Editing a nanobody against an anti-sigma factor antagonist

The target was an anti-sigma factor antagonist from an Acidobacteriota bacterium. Its site was mostly helical, with hydrophobic residues such as L27, F31, I60, M64, V95 and L98 alongside the charged R35, D65 and R68.

Target sequence: MMQLEIGEKADVRIVRVKEAKLTYPNLSAFFAEVRQLVEGGTRKLLIDLSAVTYIDSASIGCLMDIYRLMQDRGGAVKLAGVQPRVETMISMTGVHKLIDLHREEGTALEAFGPAGGGKKKGKADA

Starting nanobody, numbered sequentially along the chain: QVQLVESGGGLVQAEGSLRLSCLVSGDIFLFFSMGWYRQAPGKQREFVARIYSFDPPKYADSVRGRFTISKDNSKKTLYLQMGSLQPEDTAVYYCRLDFLGSYWGQGTQVTVSS

The two are predicted to dock like this:
């Protein structure tokens, strides 16, 4: 069972991953939890990875599915607490160009402020 | 660099079946959503099917129940299984990968004769 801490500050839903590894096979449960939050109305989502020291390629696919889920509903997702090894993995894929990465939860929360609402620069889909 | 190469098109009789393949070069295949689009002569390119990492696949209404999208991560290959083909399915079929915009293959011709 994946250990998650669910919180909220203002209108930002915070999902804190309390596992050192974000890897298959736990990703289905993780995605299901996030999907429920989004279907329940979440439009500003912060995923805190501060406990996470390792991710695999499937977890990057999961983050991209979350990104698309939020985009489809006019919302935004940001990552916080991203450690150097995890940042390297994400950056190698180019995902950081679509999903903002922050070292601290506080800076991610501030990025959701009035100017940082639910929109980020991205390419239109066909 | 990322390249997408489609294959498996051809001439088939109505009610027949084909399986299209899209081979993806590079290591990003596993991370991003992919899809199939098609363009018939004189028409705009239209959505056919899309596959995600964790969400269920999506299909255009015109192909739902007849086409199945899938992928094989070990072969870095996206598939489109097309069944119950009709002449209106005649088109060039394109593979697409969503990454900082769109990557497209060169297309493969599917022709369905009556």
């Amino acid at each position: 069972m994946m250990q998650l801490e669910i919180g909220e500050k203002a209108d930002v839903r915070i999902v804190r991953v309390k596992e050192a590894k974000l890897t298959y096979p736990n990703l289905s449960a993780f995605f299901a939890e996030v999907r429920q939050l989004v279907e329940g109305g979440t439009r500003k989502l912060l995923i805190d990875l501060s406990a996470v020291t390792y991710i695999d390629s499937a977890s990057i696919g999961c983050l991209m599915d979350i990104y698309r889920l939020m985009q489809d509903r006019g919302g935004a997702v940001k990552l916080a607490g991203v450690q150097p090894r995890v940042e390297t993995m994400i950056s190698m894929t180019g995902v950081h160009k679509l999903i903002d990465l922050h070292r601290e939860e506080g800076t991610a929360l501030e990025a959701f402020g009035p100017a940082g609402g639910g929109k980020k620069k991205g390419k239109a889909d066909a | 660099q990322v390249q997408l190469v489609e294959s498996g098109g051809g001439l088939v009789q109505a009610e027949g079946s084909l399986r299209l393949s899209c081979l993806v070069s590079g290591d990003i295949f596993l991370f991003f959503s992919m899809g199939w689009y098609r363009q018939a002569p004189g028409k705009q390119r239209e959505f056919v099917a899309r596959i995600y990492s964790f969400d269920p696949p999506k299909y255009a209404d015109s192909v739902r129940g007849r086409f199945t999208i899938s992928k094989d991560n070990s072969k870095k290959t996206l598939y489109l299984q097309m069944g119950s083909l009709q002449p209106e399915d005649t088109a060039v079929y394109y593979c697409r990968l969503d990454f900082l915009g769109s990557y497209w293959g060169q297309g493969t011709q599917v022709t369905v004769s009556s």

The starting binder met the target through F31 and F32 in CDR1, S53, F54 and D55 in CDR2, and F99 and L100 in CDR3. All structures and binding outcomes here were computed, and none was measured. Each mutant was built on the best design so far and compared with it.

1. With D55E in CDR2, the complex was predicted to form less readily. D55 had lain against target F31, with a salt bridge to target R35 and a backbone hydrogen bond to target D65. The mutant could not be placed reliably, but the longer acid may have fitted poorly so near D65.

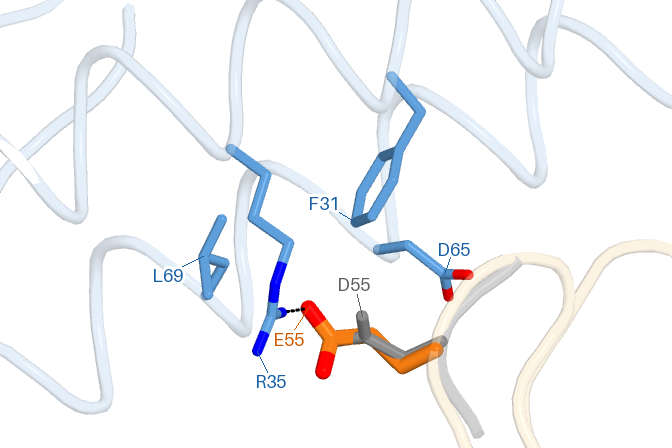
D55E near target F31, R35 and D65, with the old side chain gray, the new one orange and target residues blue. Each close-up shows one of several predicted models, with close polar atoms joined by dashes; the text goes by what most predictions agree on, which may be fewer bonds.

2. The R50P mutant was dropped, with far weaker predicted binding. R50, in CDR2, had made no consistent target contact, so the loss of a reliable pose was probably indirect. Proline may have distorted the strand supporting the loop.

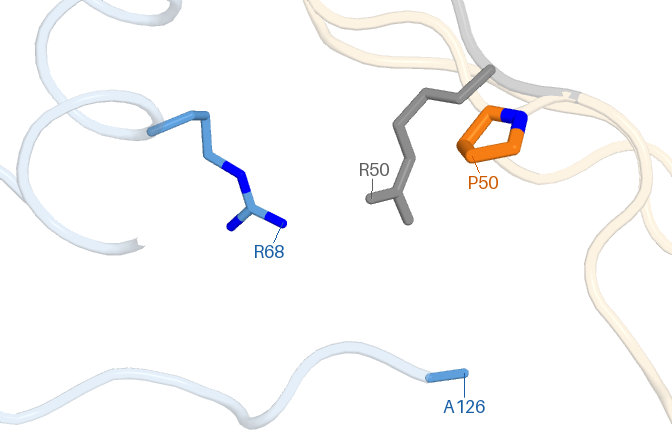
R50P laid onto the earlier pose, with target R68 and A126.

3. Together, S53H, F54W and F99S were a large predicted setback, leaving no dependable pose. S53 had touched target G61, F54 had nestled among target L27, S28, F31, G61 and C62, and F99 had met target T93 and G94. Crowding in CDR2 and lost hydrophobic bulk in CDR3 were both plausible causes.

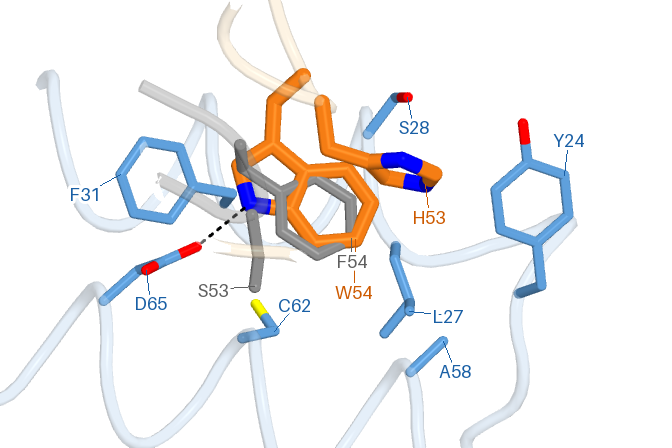
F54W and S53H near target L27, F31, C62 and D65.

4. With R50Y, the complex was expected to form far less readily, and its geometry became uncertain. Contacts again offered no explanation. Since tyrosine fared as badly as proline, the arginine itself may have helped organize the binding loops.

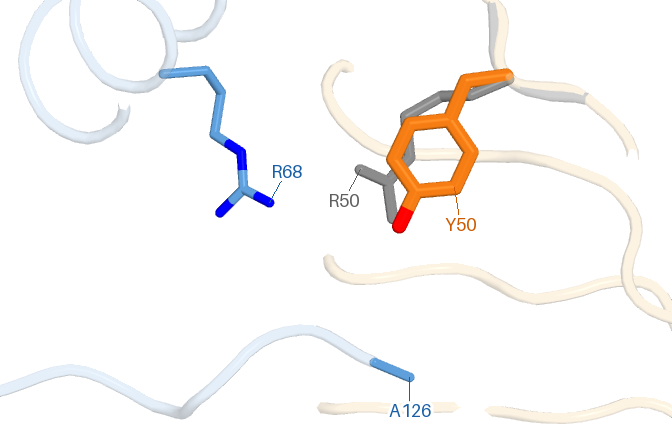
R50Y laid onto the earlier pose, with target R68 and A126.

5. The F54H mutant was set aside, its modelled binding far weaker and its pose unresolved. Histidine kept a ring but made it smaller and polar, probably a poor match for the hydrophobic patch around target L27, F31 and C62.

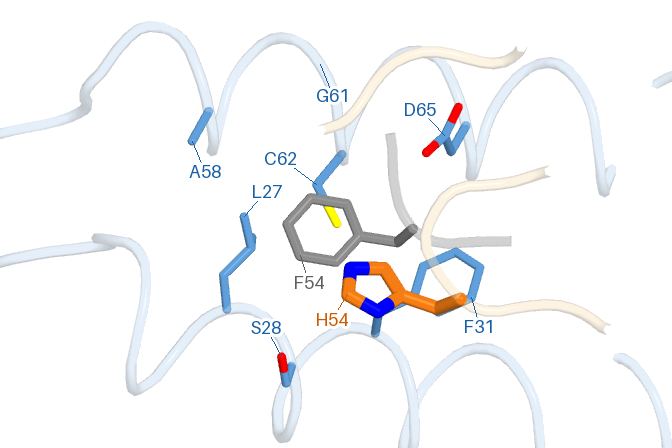
F54H near target L27, S28, F31 and C62.

6. D55E, F99G and G101S amounted to a large computed setback, with no trustworthy pose. D55E alone had cost less, which suggested further harm in CDR3. Glycine removed the ring that had met target T93 and G94, though its effect could not be separated from that of G101S.

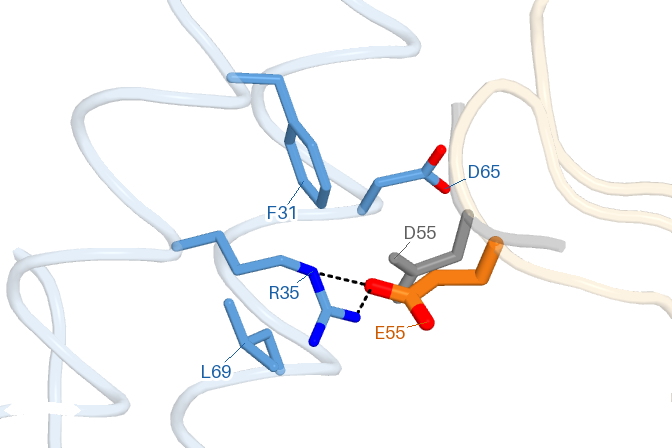
D55E near target F31, R35, D65 and L69.

7. With D98E in CDR3, the complex was predicted to form about as readily. D98 had only grazed target R68, whereas the longer glutamate formed a salt bridge with it. The cost of desolvating the charges may have offset the attraction. D98 stayed.

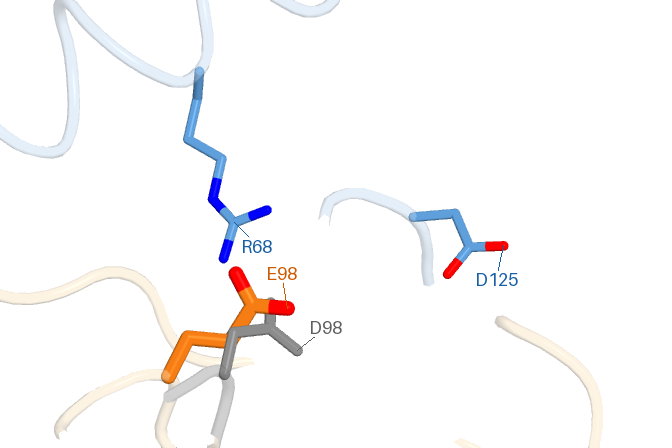
D98E with target R68 and D125.

8. The G101A mutant was a keeper, predicted to bind better, and became the best design so far. Neither residue made a lasting target contact, but nearby F99 gained one with target M64. Alanine may have restrained CDR3 in a favorable shape.

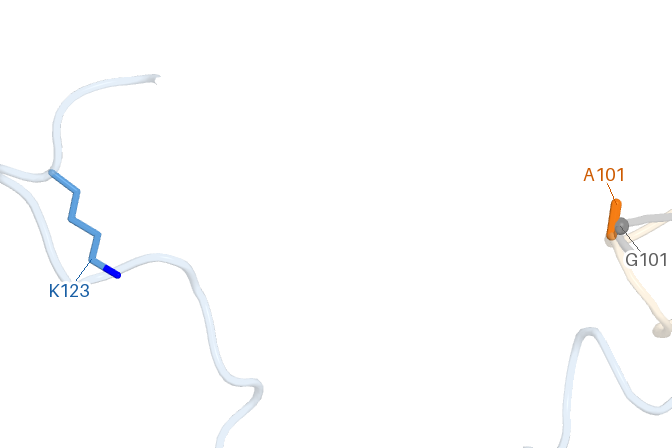
G101A with target K123.

9. S33N, Y52W and S53Y proved a large setback in the modelling, with no credible pose. S33 in CDR1 and Y52 in CDR2 had both touched target R68, while S53 had sat against target G61. All the replacements were larger and may have crowded that helix.

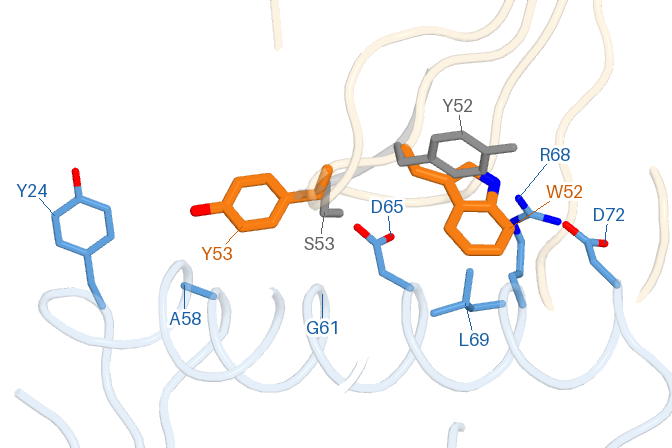
S53Y and Y52W laid onto the earlier pose, near target G61, D65 and R68.

10. With F31V, Y52E and D55I, the complex was expected to form about as readily. Binder V31 kept target I60 and gained G61 but lost S57 and T93. E52 formed a salt bridge with target R68, yet sat near the like-charged D65. I55 traded the bridge to target R35 for contact with L69, while F99 lost target M64 and V95. Gains and losses apparently cancelled, and the edits were not kept.

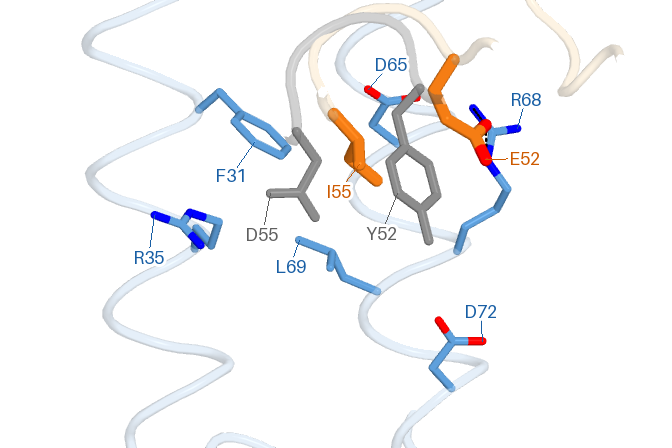
D55I and Y52E near target R35, D65, R68 and L69.

11. The S33K, S53N and D55L mutant was kept as the best design so far, with far stronger predicted binding. K33 still lay against target R68, and N53 retained the backbone hydrogen bond to target D65. L55 gave up the salt bridge to target R35 and lay against F31 and L69, plausibly better company for a leucine than an acid. Binder F31 gained a backbone hydrogen bond to target R68, P56 reached target R35, and L100 reached target G94. No edit could be credited alone.

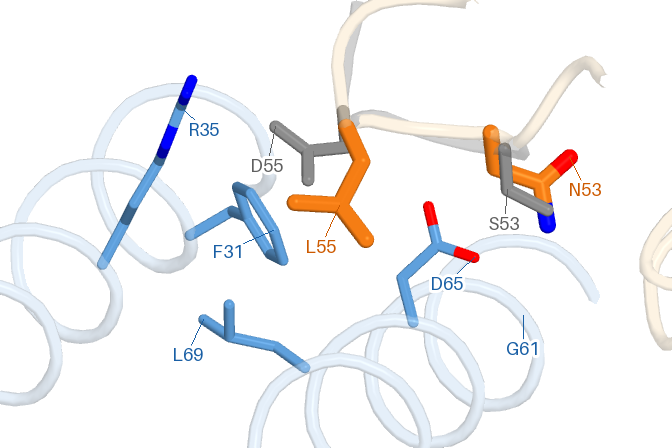
D55L and S53N near target F31, R35, D65 and L69.

12. L30F, Y52R and F54P added up to a large predicted setback, with the pose left uncertain. L30 had touched target S57. Arginine at 52 brought a positive charge toward target R68, and proline at 54 removed the ring and constrained a backbone that had bonded to target D65. Any of these could have hurt.

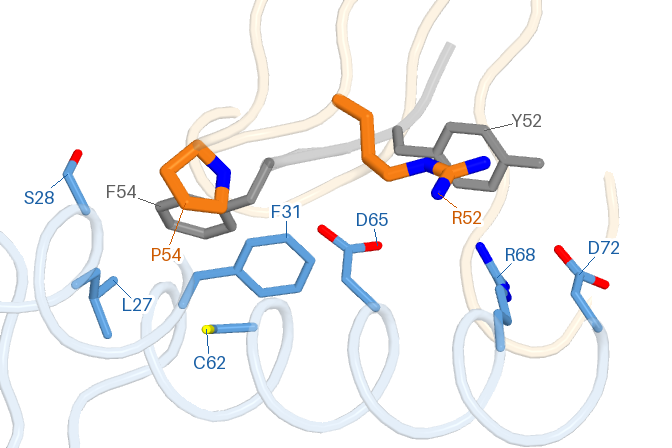
F54P and Y52R near target L27, F31, D65 and R68.

13. With F31L in CDR1, the complex was computed to form less readily. The phenylalanine had covered target S57, I60 and T93, with a backbone hydrogen bond to R68, but leucine held no consistent contact. Binder F29 and F32 picked up contacts while F54 and L100 lost some, suggesting a less favorable seating.

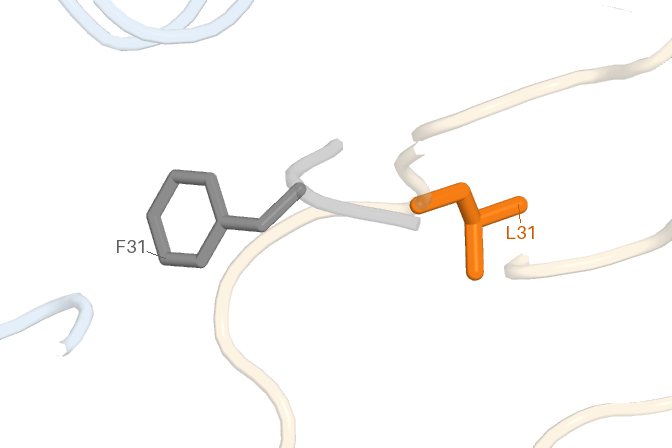
F31L with the old binder laid onto the new pose, and no target residue near enough to draw.

14. The Y52N, L55I and F99V mutant was discarded, predicted to bind far more weakly and lacking a reliable pose. It shrank the side chains against target R68 and against target M64, T93 and V95. Isoleucine at 55 had been tolerated in mutant 10, so the lost rings were likelier, though unproven, causes.

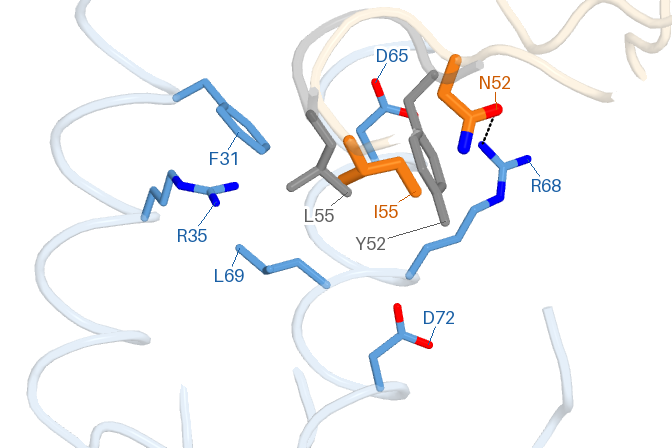
L55I and Y52N near target F31, R68 and L69.

15. Y52W, F54H and F99L were a large modelled setback and gave no settled pose. F54H had been very damaging alone and might have sufficed here, so little could be inferred about tryptophan beside target R68 or leucine beside target M64 and V95.

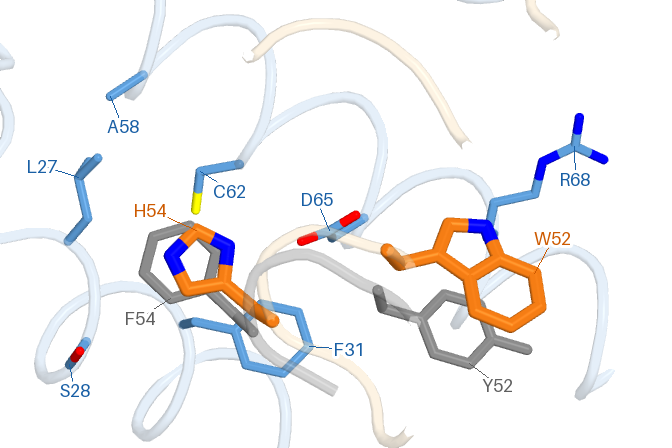
F54H and Y52W near target L27, F31, C62 and R68.

16. With D98K, the complex was predicted to form less readily. The backbone hydrogen bond to target R68 survived, but L100 lost target G94. Since glutamate had been tolerated here, a positive charge near R68 was the likely problem.

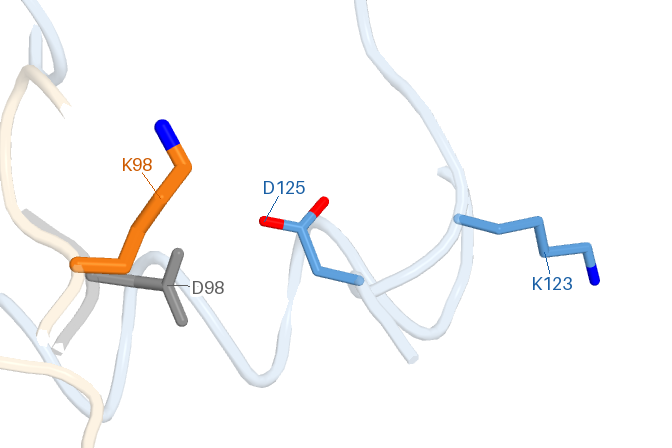
D98K with target K123 and D125.

17. The F31H mutant was dropped, its expected binding far weaker. Histidine stayed against target S57 and I60 and hydrogen-bonded to the S57 backbone, but lost T93 and the bond to R68. Binder L30, L55 and P56 also lost contacts. The new polar bond apparently could not replace the hydrophobic ring.

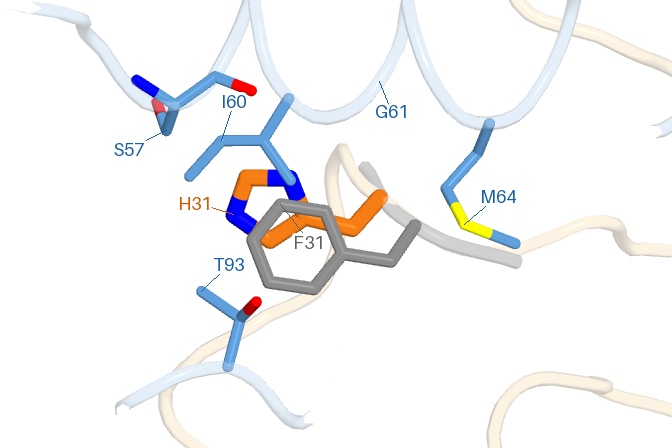
F31H near target S57, I60 and T93.

18. I28L in CDR1 was a predicted improvement, carried forward as the best design so far. Isoleucine had made no regular target contact, and leucine only brushed target T93. So marginal a contact hardly explained the gain; the loop may have settled better.

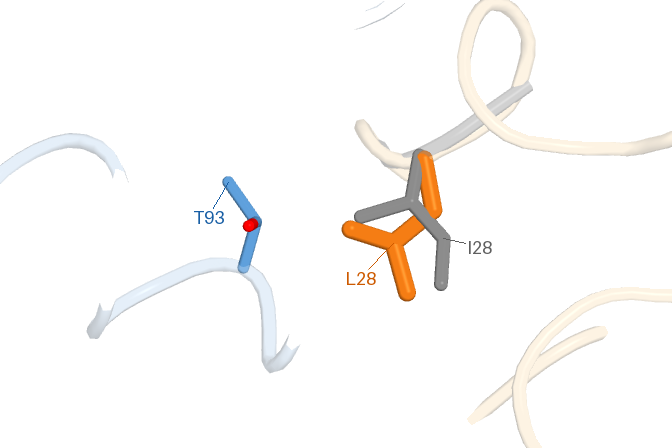
I28L with target T93.

19. With F54S, the complex was predicted to form far less readily. Serine kept target F31 and the backbone hydrogen bond to D65 but lost L27, S28 and C62, and neighboring L55 lost its own bond to D65. The ring had probably both filled the patch and positioned the loop.

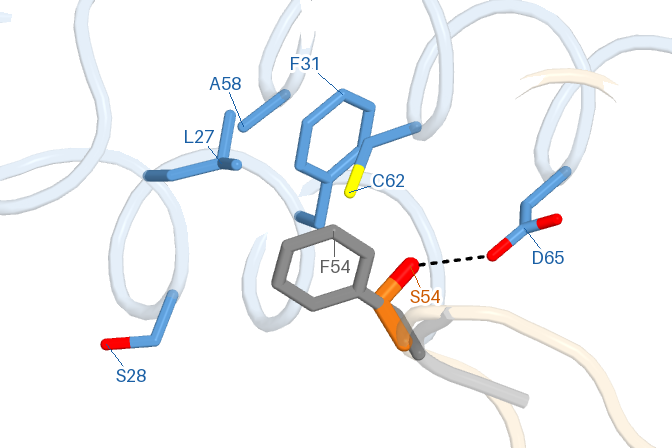
F54S near target L27, S28, F31, C62 and D65.

The best design overall was mutant 18, carrying I28L, S33K, S53N, D55L and G101A. It was predicted to bind far better than the start, with a confidently modelled interface.

Final sequence: QVQLVESGGGLVQAEGSLRLSCLVSGDLFLFFKMGWYRQAPGKQREFVARIYNFLPPKYADSVRGRFTISKDNSKKTLYLQMGSLQPEDTAVYYCRLDFLASYWGQGTQVTVSS

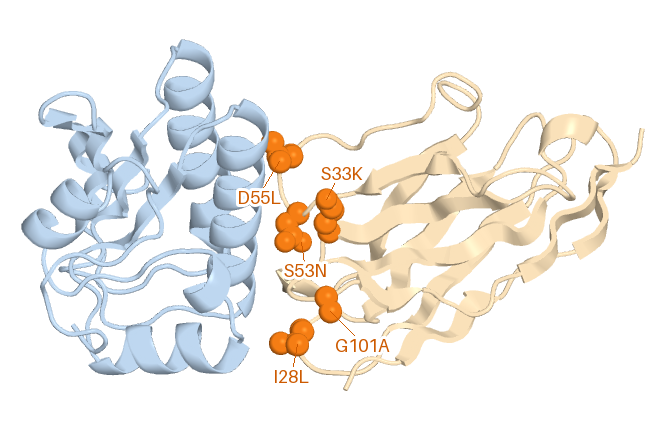
The final complex, with the target pale blue, the binder pale orange and side chains that differ from the start as orange spheres.

Against this target, the predictions favored hydrophobic side chains held on well-placed loops. Binder position 54 wanted phenylalanine against target L27, S28, F31 and C62. Position 31 did best with phenylalanine over target S57, I60 and T93, although valine was tolerated in one combination. F99 and L100 covered the region of target M64, V95 and L98; every mutant replacing F99 fared badly, but none tested it alone.

The CDR2 backbone at 53 to 55 bonded to target D65, and the models favored L55 beside target F31 and L69, in combination with K33 and N53. Binder K33, Y52 and D98 met target R68. Despite little or no direct contact, R50, L28 and A101 were also preferred. The predictions argued against polar replacements for the rings at 31 and 54, glutamate at 55, lysine at 98 and replacing R50, and new salt bridges to R68 brought no net gain.